# Tuning a minibinder against 5-carboxymethyl-2-hydroxymuconate isomerase

The target is 5-carboxymethyl-2-hydroxymuconate isomerase from Rhodobacterales.

Target sequence: MPNVKLFIDQTQYGQVEQGVSALLPELRDLLCRTLSVGPGACQIAVMPVMGLPDQPPINVEMQLMPKDGRTPDMLRQAGMDLRACLHAATGLHVAVRISALDPASYIALK

Starting binder: SSPESRAEEIRRLRRRIRMAERRIRDARRALANSGNLSPTAIRILRKLLRRTIRRLAELRAELAEAEAQ

Predicted complex (target, then binder):
């Protein structure tokens, strides 16, 4: 259900990719615990991107379905946790954006 | 093997050591300021710190070996 994309500035990607890759299973566990979902419900992908050099080199986008009991505080907690862990692992500035999907229009063919 | 190749290896090791030292400082700072982090995030930071300390010791041993050659 949570869909997470890590966009990492391509000029930094080679320096951090091993550390980020090693962290992915732990980040999935973190999201599953914080959002109360099973590991099959969390998707995390890492992508190198071209970006401006004066902007955060790591941008995290998380999209998820609205759910009863999934509060703004829980989402904020997940975002703070992701940002702290990724910064500690990479030394890079991390920005996090979390958005809710619209059940009326969202299509997922898994 | 060659003095130039050894010098490049030493420079590479020193850069990795500096990076590991920075990661240790960052992880320690994050733990010191972890009041707003979940228990799972704190465990991850502690694991990262331990792994990086171990990696730093390995790098320092490699550097000492390279400098002795």
């Amino acid at each position: 259900m949570p869909n997470v994309k890590l966009f990492i500035d391509q000029t930094q990607y080679g320096q951090v990719e091993q550390g980020v890759s090693a962290l992915l299973p732990e980040l999935r566990d973190l999201l599953c615990r914080t959002l109360s979902v099973g590991p099959g419900a969390c998707q995390i992908a890492v992508m190198p991107v071209m970006g401006l050099p004066d902007q955060p080199p790591i941008n995290v986008e998380m999209q998820l379905m609205p759910k009863d009991g999934r509060t703004p505080d829980m989402l904020r907690q997940a975002g703070m946790d992701l940002r702290a862990c990724l910064h500690a692992a990479t030394g890079l500035h991390v920005a996090v954006r979390i958005s809710a999907l619209d059940p009326a229009s969202y299509i997922a063919l898994k | 093997s060659s003095p130039e190749s050894r010098a490049e290896e030493i420079r590479r090791l020193r850069r990795r050591i500096r990076m590991a030292e920075r990661r240790i400082r960052d992880a320690r700072r994050a733990l010191a300021n972890s009041g707003n982090l979940s228990p799972t995030a704190i465990r991850i930071l502690r694991k990262l710190l331990r792994r990086t300390i171990r990696r730093l010791a390995e790098l320092r041993a490699e550097l000492a070996e390279a400098e002795a050659q």

Every structure and every effect on binding here is a computer prediction, not a measurement.

## Round 1: R23E/S38N

Once R23E/S38N is made, the predicted interaction with the target is badly undermined. R23, on the binder's first helix, rests against the target's T90, whereas glutamate only grazes nearby A88 and A89. In the binder's loop, S38 hydrogen-bonds to target D81 through both backbone and side chain. Asparagine keeps those bonds but loses serine's contact with target Q77. Either change could be responsible, and the starting design stays as the template, the base for further changes.

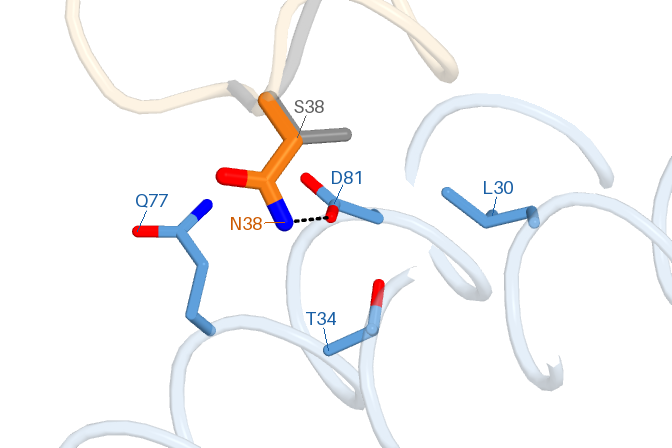
S38N near target Q77 and D81, with the old side chain in gray, the new one in orange and target residues in blue. In every panel, a dashed line is a polar contact in that particular model; the text goes by what most predictions agree on, which may be fewer bonds.

## Round 2: R23K/I44P

With R23K/I44P, the binder is predicted to hold the target far more loosely. I44, on the binder's second helix, normally nestles against target E26, L30 and C85, but this variant has no reliable placement on the target. Proline tends to disrupt helices, making it a likelier culprit than the mild lysine swap, though the two aren't separated here.

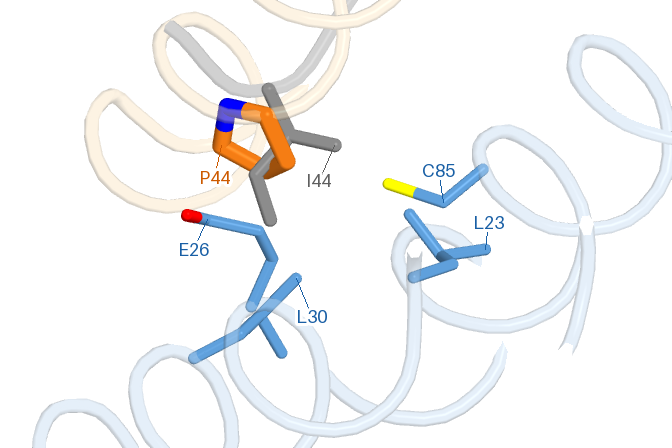
I44P with target L23, E26, L30 and C85.

## Round 3: S38V

I'd call S38V a loser for predicted binding. Valine still touches target Q77 and keeps the backbone hydrogen bond to D81, but it has no hydroxyl to offer that carboxylate. Binder N36 also leaves target M80, and a new hydrogen bond from binder R23 to the backbone of target T90 doesn't compensate. A small polar side chain seems a better fit here.

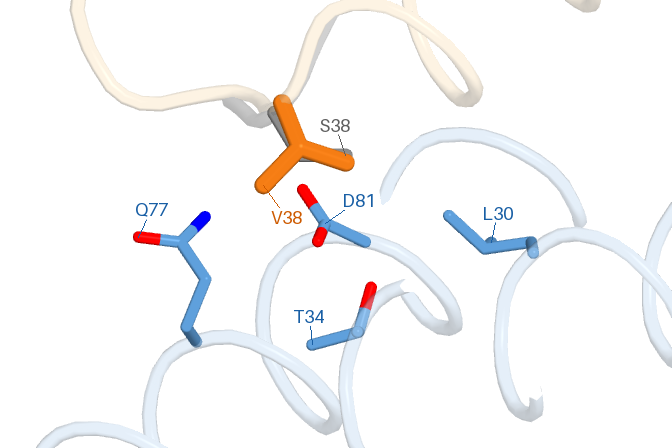
S38V beside target Q77 and D81.

## Round 4: R23T/D26Y

When R23T/D26Y is introduced into the template, predicted binding holds steady. Threonine gives up arginine's contact with target T90 and just brushes A88 and A89. One helical turn along, tyrosine lies against target H87, A88 and G91, which the binder's aspartate hardly reached. A gain may be canceling a loss, and neither change is kept.

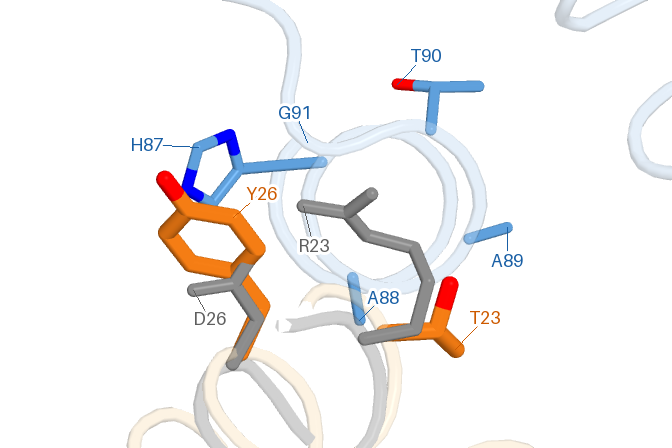
R23T/D26Y facing the target stretch from H87 to G91.

## Round 5: M19L/L37Q

The predicted consequence of M19L/L37Q is much weaker binding. On the first helix, position 19 trades a faint contact with target Q15 for one with T90. In the loop, glutamine touches target A84 just as leucine did, but its polar amide is a less natural partner for a methyl group. Binder R51 loses its salt bridge to target E26, while binder R23 gains a hydrogen bond to the backbone of target A89.

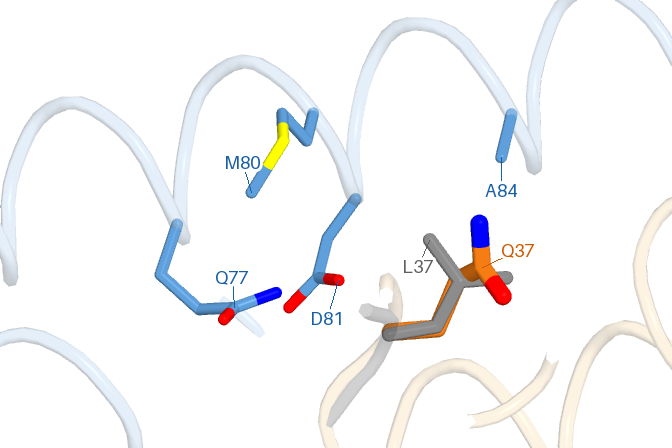
L37Q among target Q77, M80, D81 and A84.

## Round 6: A41V

A41V brings a large predicted loss in complex formation. A41 sits early in the second helix, against target D81. Valine reaches A84 and C85 as well, and binder L45 picks up target A88. But the loop pays for it: binder N36 loses target Q77 and M80, and binder L37 loses A84. The extra bulk probably props the loop away from the surface.

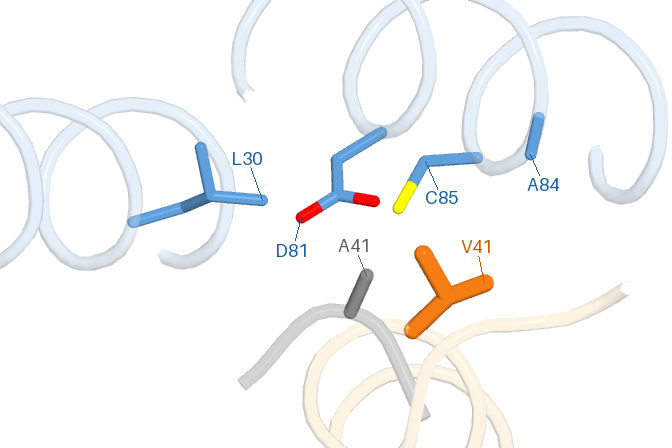
A41V with target L30, D81, A84 and C85.

## Round 7: R23Y/R43W

Once R23Y/R43W is made, the modelled interaction is severely weakened. Tyrosine leans on target T90 as arginine did. R43, on the binder's second helix, sits close to the target's R33, so removing its charge might look helpful, but tryptophan finds no lasting contact. These contacts don't explain so large a drop.

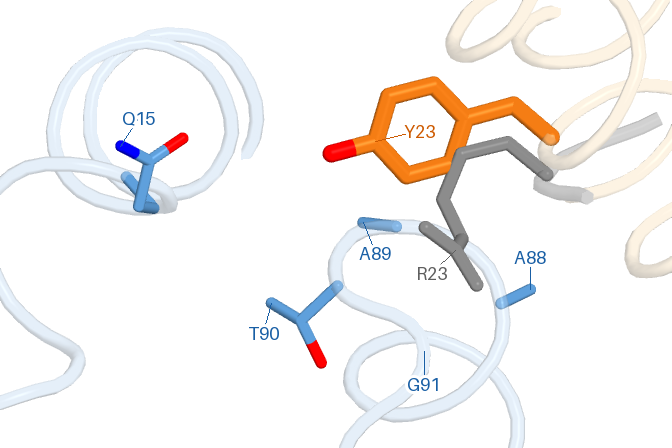
R23Y near target A88, A89 and T90.

## Round 8: A41E

The binder carrying A41E is expected to bind far more loosely, and it no longer settles into a dependable position on the target. Alanine's methyl group sat against target D81. Glutamate would crowd that spot, as valine seemed to, and also bring a negative charge up to another carboxylate.

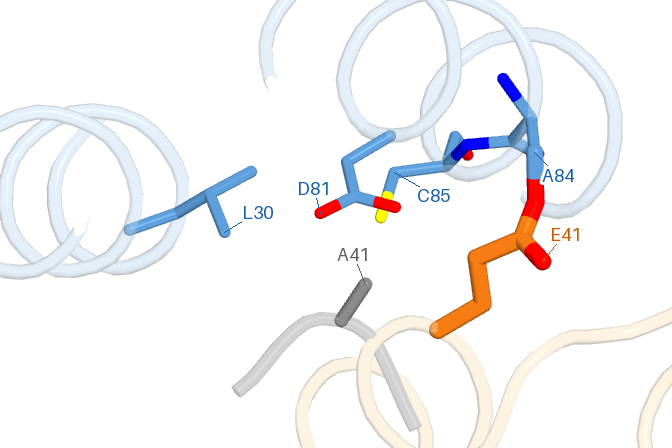
A41E alongside target D81, A84 and C85.

## Round 9: N36T/A41V

I'd call N36T/A41V a heavy loser for predicted binding. Valine again spreads across target D81, A84 and C85, and this time the binder shifts. T36 keeps neither asparagine's backbone hydrogen bond to target Q77 nor its contact with M80, and binder L37 and S38 also lose contacts. A41V was very costly by itself, so this says little about threonine except that it offers no rescue.

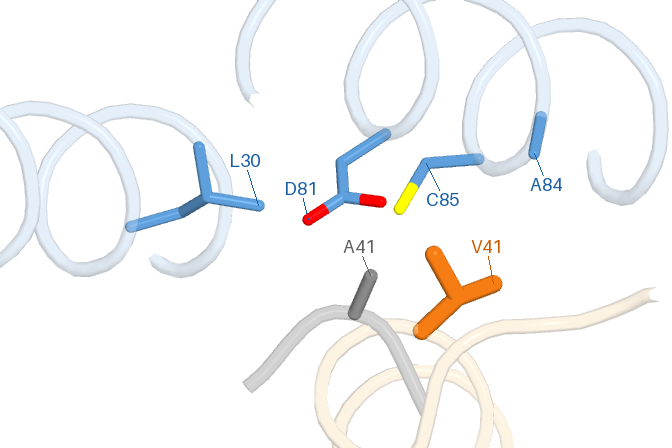
A41V against target D81, A84 and C85.

## Round 10: L37Q

When L37Q goes into the template alone, predicted binding declines. Glutamine still touches target A84, and binder D26 even gains a hydrogen bond to target H87, so lost contacts aren't the explanation. More likely, this spot prefers a hydrophobic side chain. The drop is smaller than in round 5, suggesting that M19L added to the damage there.

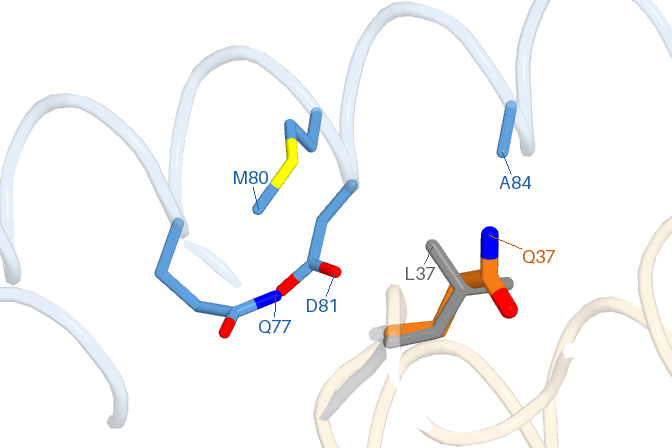
L37Q near target M80, D81 and A84.

## Round 11: M19S/S38M

The expected result of M19S/S38M is weakened binding. Serine at 19 loses even the light touch on target Q15. Methionine at 38, like valine, keeps the backbone hydrogen bond to target D81 but cannot make the side-chain one. Binder N36 leaves target M80 and binder R51 loses its salt bridge, which may outweigh new hydrogen bonds from the first helix to target H87 and A89.

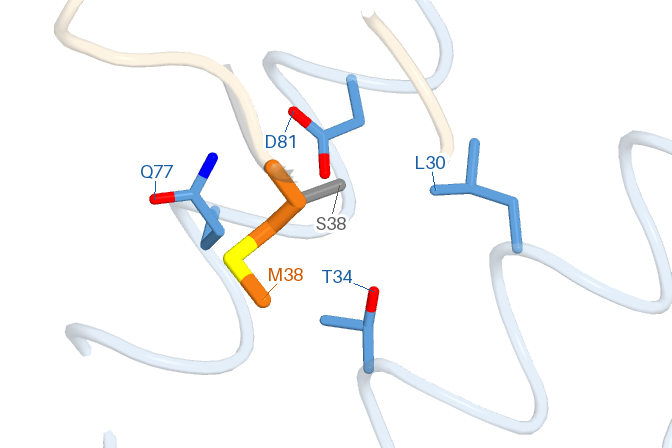
S38M next to target Q77 and D81.

## Round 12: R23Q/D26A

R23Q/D26A gives a predicted gain in complex formation and becomes the new template. Where arginine rested on target T90, glutamine contacts both A89 and T90 and hydrogen-bonds to the backbone of A89. Backbone carbonyls at the end of a helix are often free to accept such a bond. Alanine at 26 settles against target H87, which aspartate only skimmed.

Elsewhere, binder R29 hydrogen-bonds to target H87, binder L37 reaches M80 and binder L45 reaches A84, though the R51 salt bridge is lost. The smaller, uncharged pair may let the binder sit closer, but the credit belongs to both changes together.

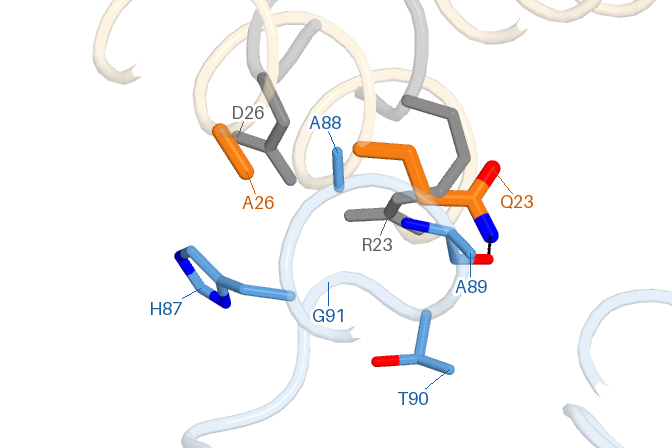
R23Q/D26A with target H87, A88, A89 and T90.

## Round 13: L37Q/S38K

Once L37Q/S38K is made in the new template, the predicted interaction is undermined. Position 37 abandons target M80 and A84 for D81, and binder L45 loses A84 too. Lysine at 38 might seem a good match for the acidic D81, yet it touches only target Q77 and forfeits serine's hydrogen bonds. Both positions lose their roles, so the blame can't be divided.

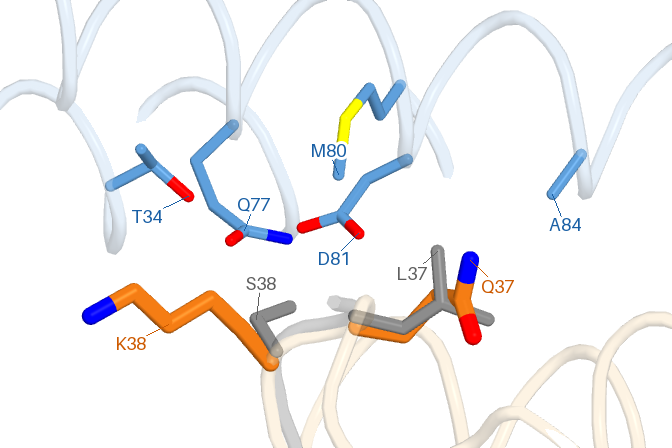
L37Q/S38K facing target Q77, M80, D81 and A84.

## Round 14: R29K

With R29K, the binder is predicted to bind about as well as the template. Arginine, on the first helix, hydrogen-bonds to target H87, while lysine makes no consistent contact. That bond apparently contributes little. The template keeps R29.

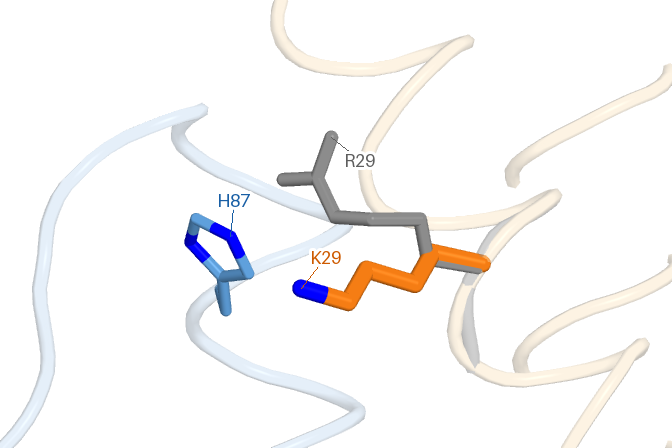
R29K and target H87.

## Round 15: Q23E/N36T

I'd call Q23E/N36T a loser for expected binding. Glutamate still lies against target A89 and T90, but it lacks the amide that can donate a hydrogen bond to the A89 backbone. Threonine at 36 preserves the contacts with target Q77 and M80, while binder L45 slips off target A84 and C85. The contacts point toward Q23E, though it isn't tested alone.

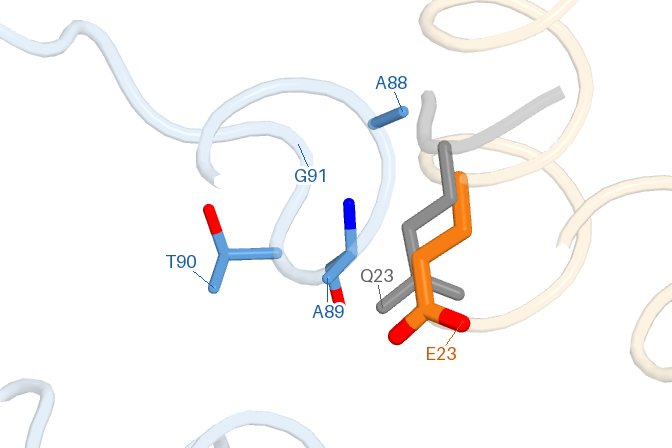
Q23E beside target A88, A89 and T90.

## Round 16: R29L/A41F

When R29L/A41F is introduced, predicted binding falls sharply and the binder has no well-defined place on the target. Leucine cannot make arginine's hydrogen bond to target H87, but round 14 suggests that bond is dispensable. The stronger suspect is the phenylalanine ring, placed against target D81 where even valine seemed too large.

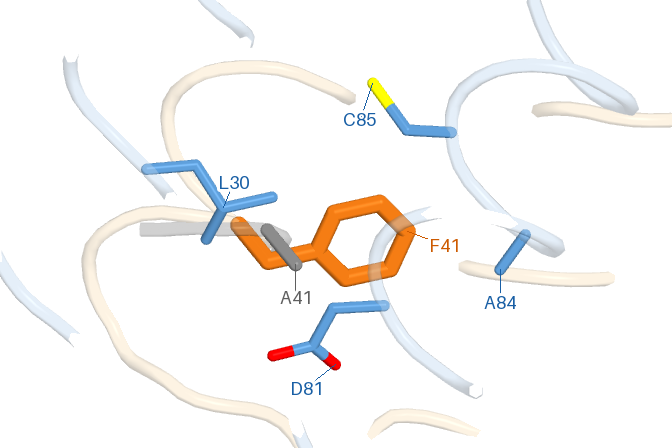
A41F with target L30, D81, A84 and C85.

## Round 17: L37V

The modelled consequence of L37V is preserved binding. The shorter valine only skims target M80, A84 and their neighbors, while binder Q23 adds a contact with target A88. Unlike glutamine, valine keeps this loop position hydrophobic, which may be why it is tolerated. The template keeps leucine.

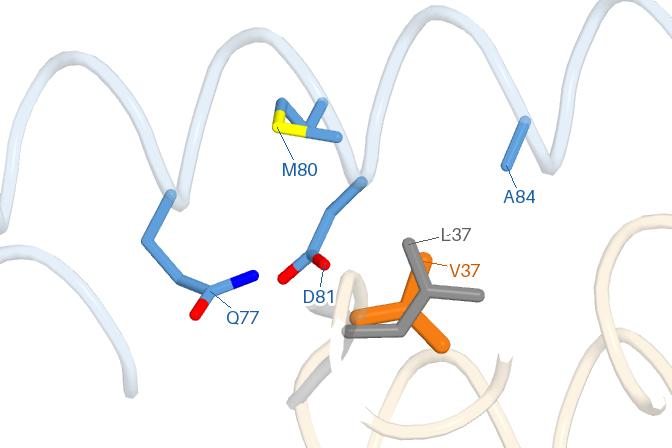
L37V near target Q77, M80, D81 and A84.

## Round 18: L37Y

L37Y yields a predicted gain in complex formation and is kept. Tyrosine covers the same target residues as leucine, M80 and A84. Its broad ring plausibly fits them better, since aromatic rings pair well with methionine. Binder R29 loses its hydrogen bond to target H87 and binder S38 its contact with Q77, but neither loss prevents the improvement.

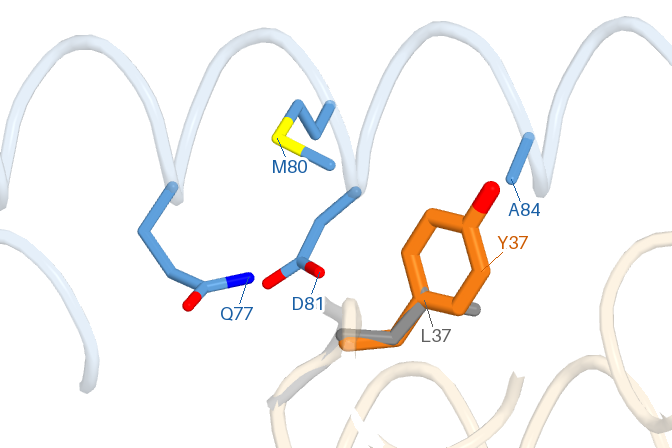
L37Y with target Q77, M80, D81 and A84.

## The final design

The best design carries R23Q/D26A/L37Y. It is predicted to bind better than the starting design, and its interface is modelled with confidence.

Final binder: SSPESRAEEIRRLRRRIRMAERQIRAARRALANSGNYSPTAIRILRKLLRRTIRRLAELRAELAEAEAQ

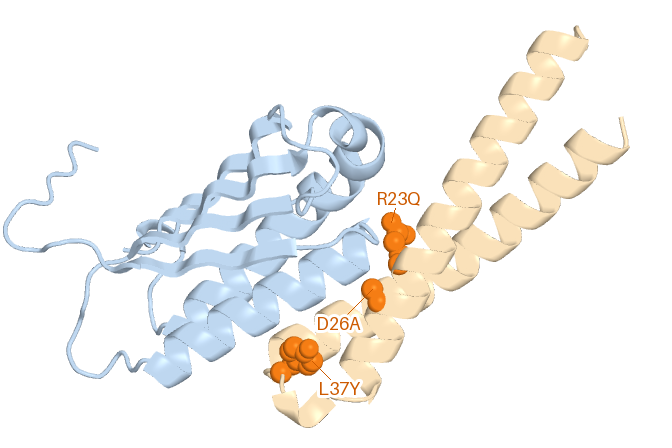
The whole final complex, with the target in pale blue, the binder in pale orange and the side chains that differ from the start as orange spheres.

## What this target wants

The predictions favor a binder that lies closely along the target helix running from Q77 to T90. On the binder's first helix, they favor the uncharged pair of Q23, donating a hydrogen bond to the backbone of target A89, and a small A26 against target H87 and A88. The bond from binder R29 to that histidine appears optional.

In the loop, binder N36 holds target Q77 through its backbone. Position 37 does best with an aromatic ring over target M80 and A84. Leucine and valine are workable there, but glutamine is disfavored. Position 38 favors serine, which hydrogen-bonds to target D81. Every replacement tried fared worse, though only valine was tested alone.

On the second helix, the predictions favor keeping A41 tiny, since every design with something larger there suffers badly. Binder I44, L45 and L48 supply hydrophobic contact with target L30, C85, A88 and A89. In the final model, binder R43 and K47 add salt bridges to target D29 and E26, though their individual value is untested.

The things to avoid are bulk or negative charge at 41, a polar amide at 37, loss of the hydroxyl at 38, and probably glutamate at 23 or proline at 44.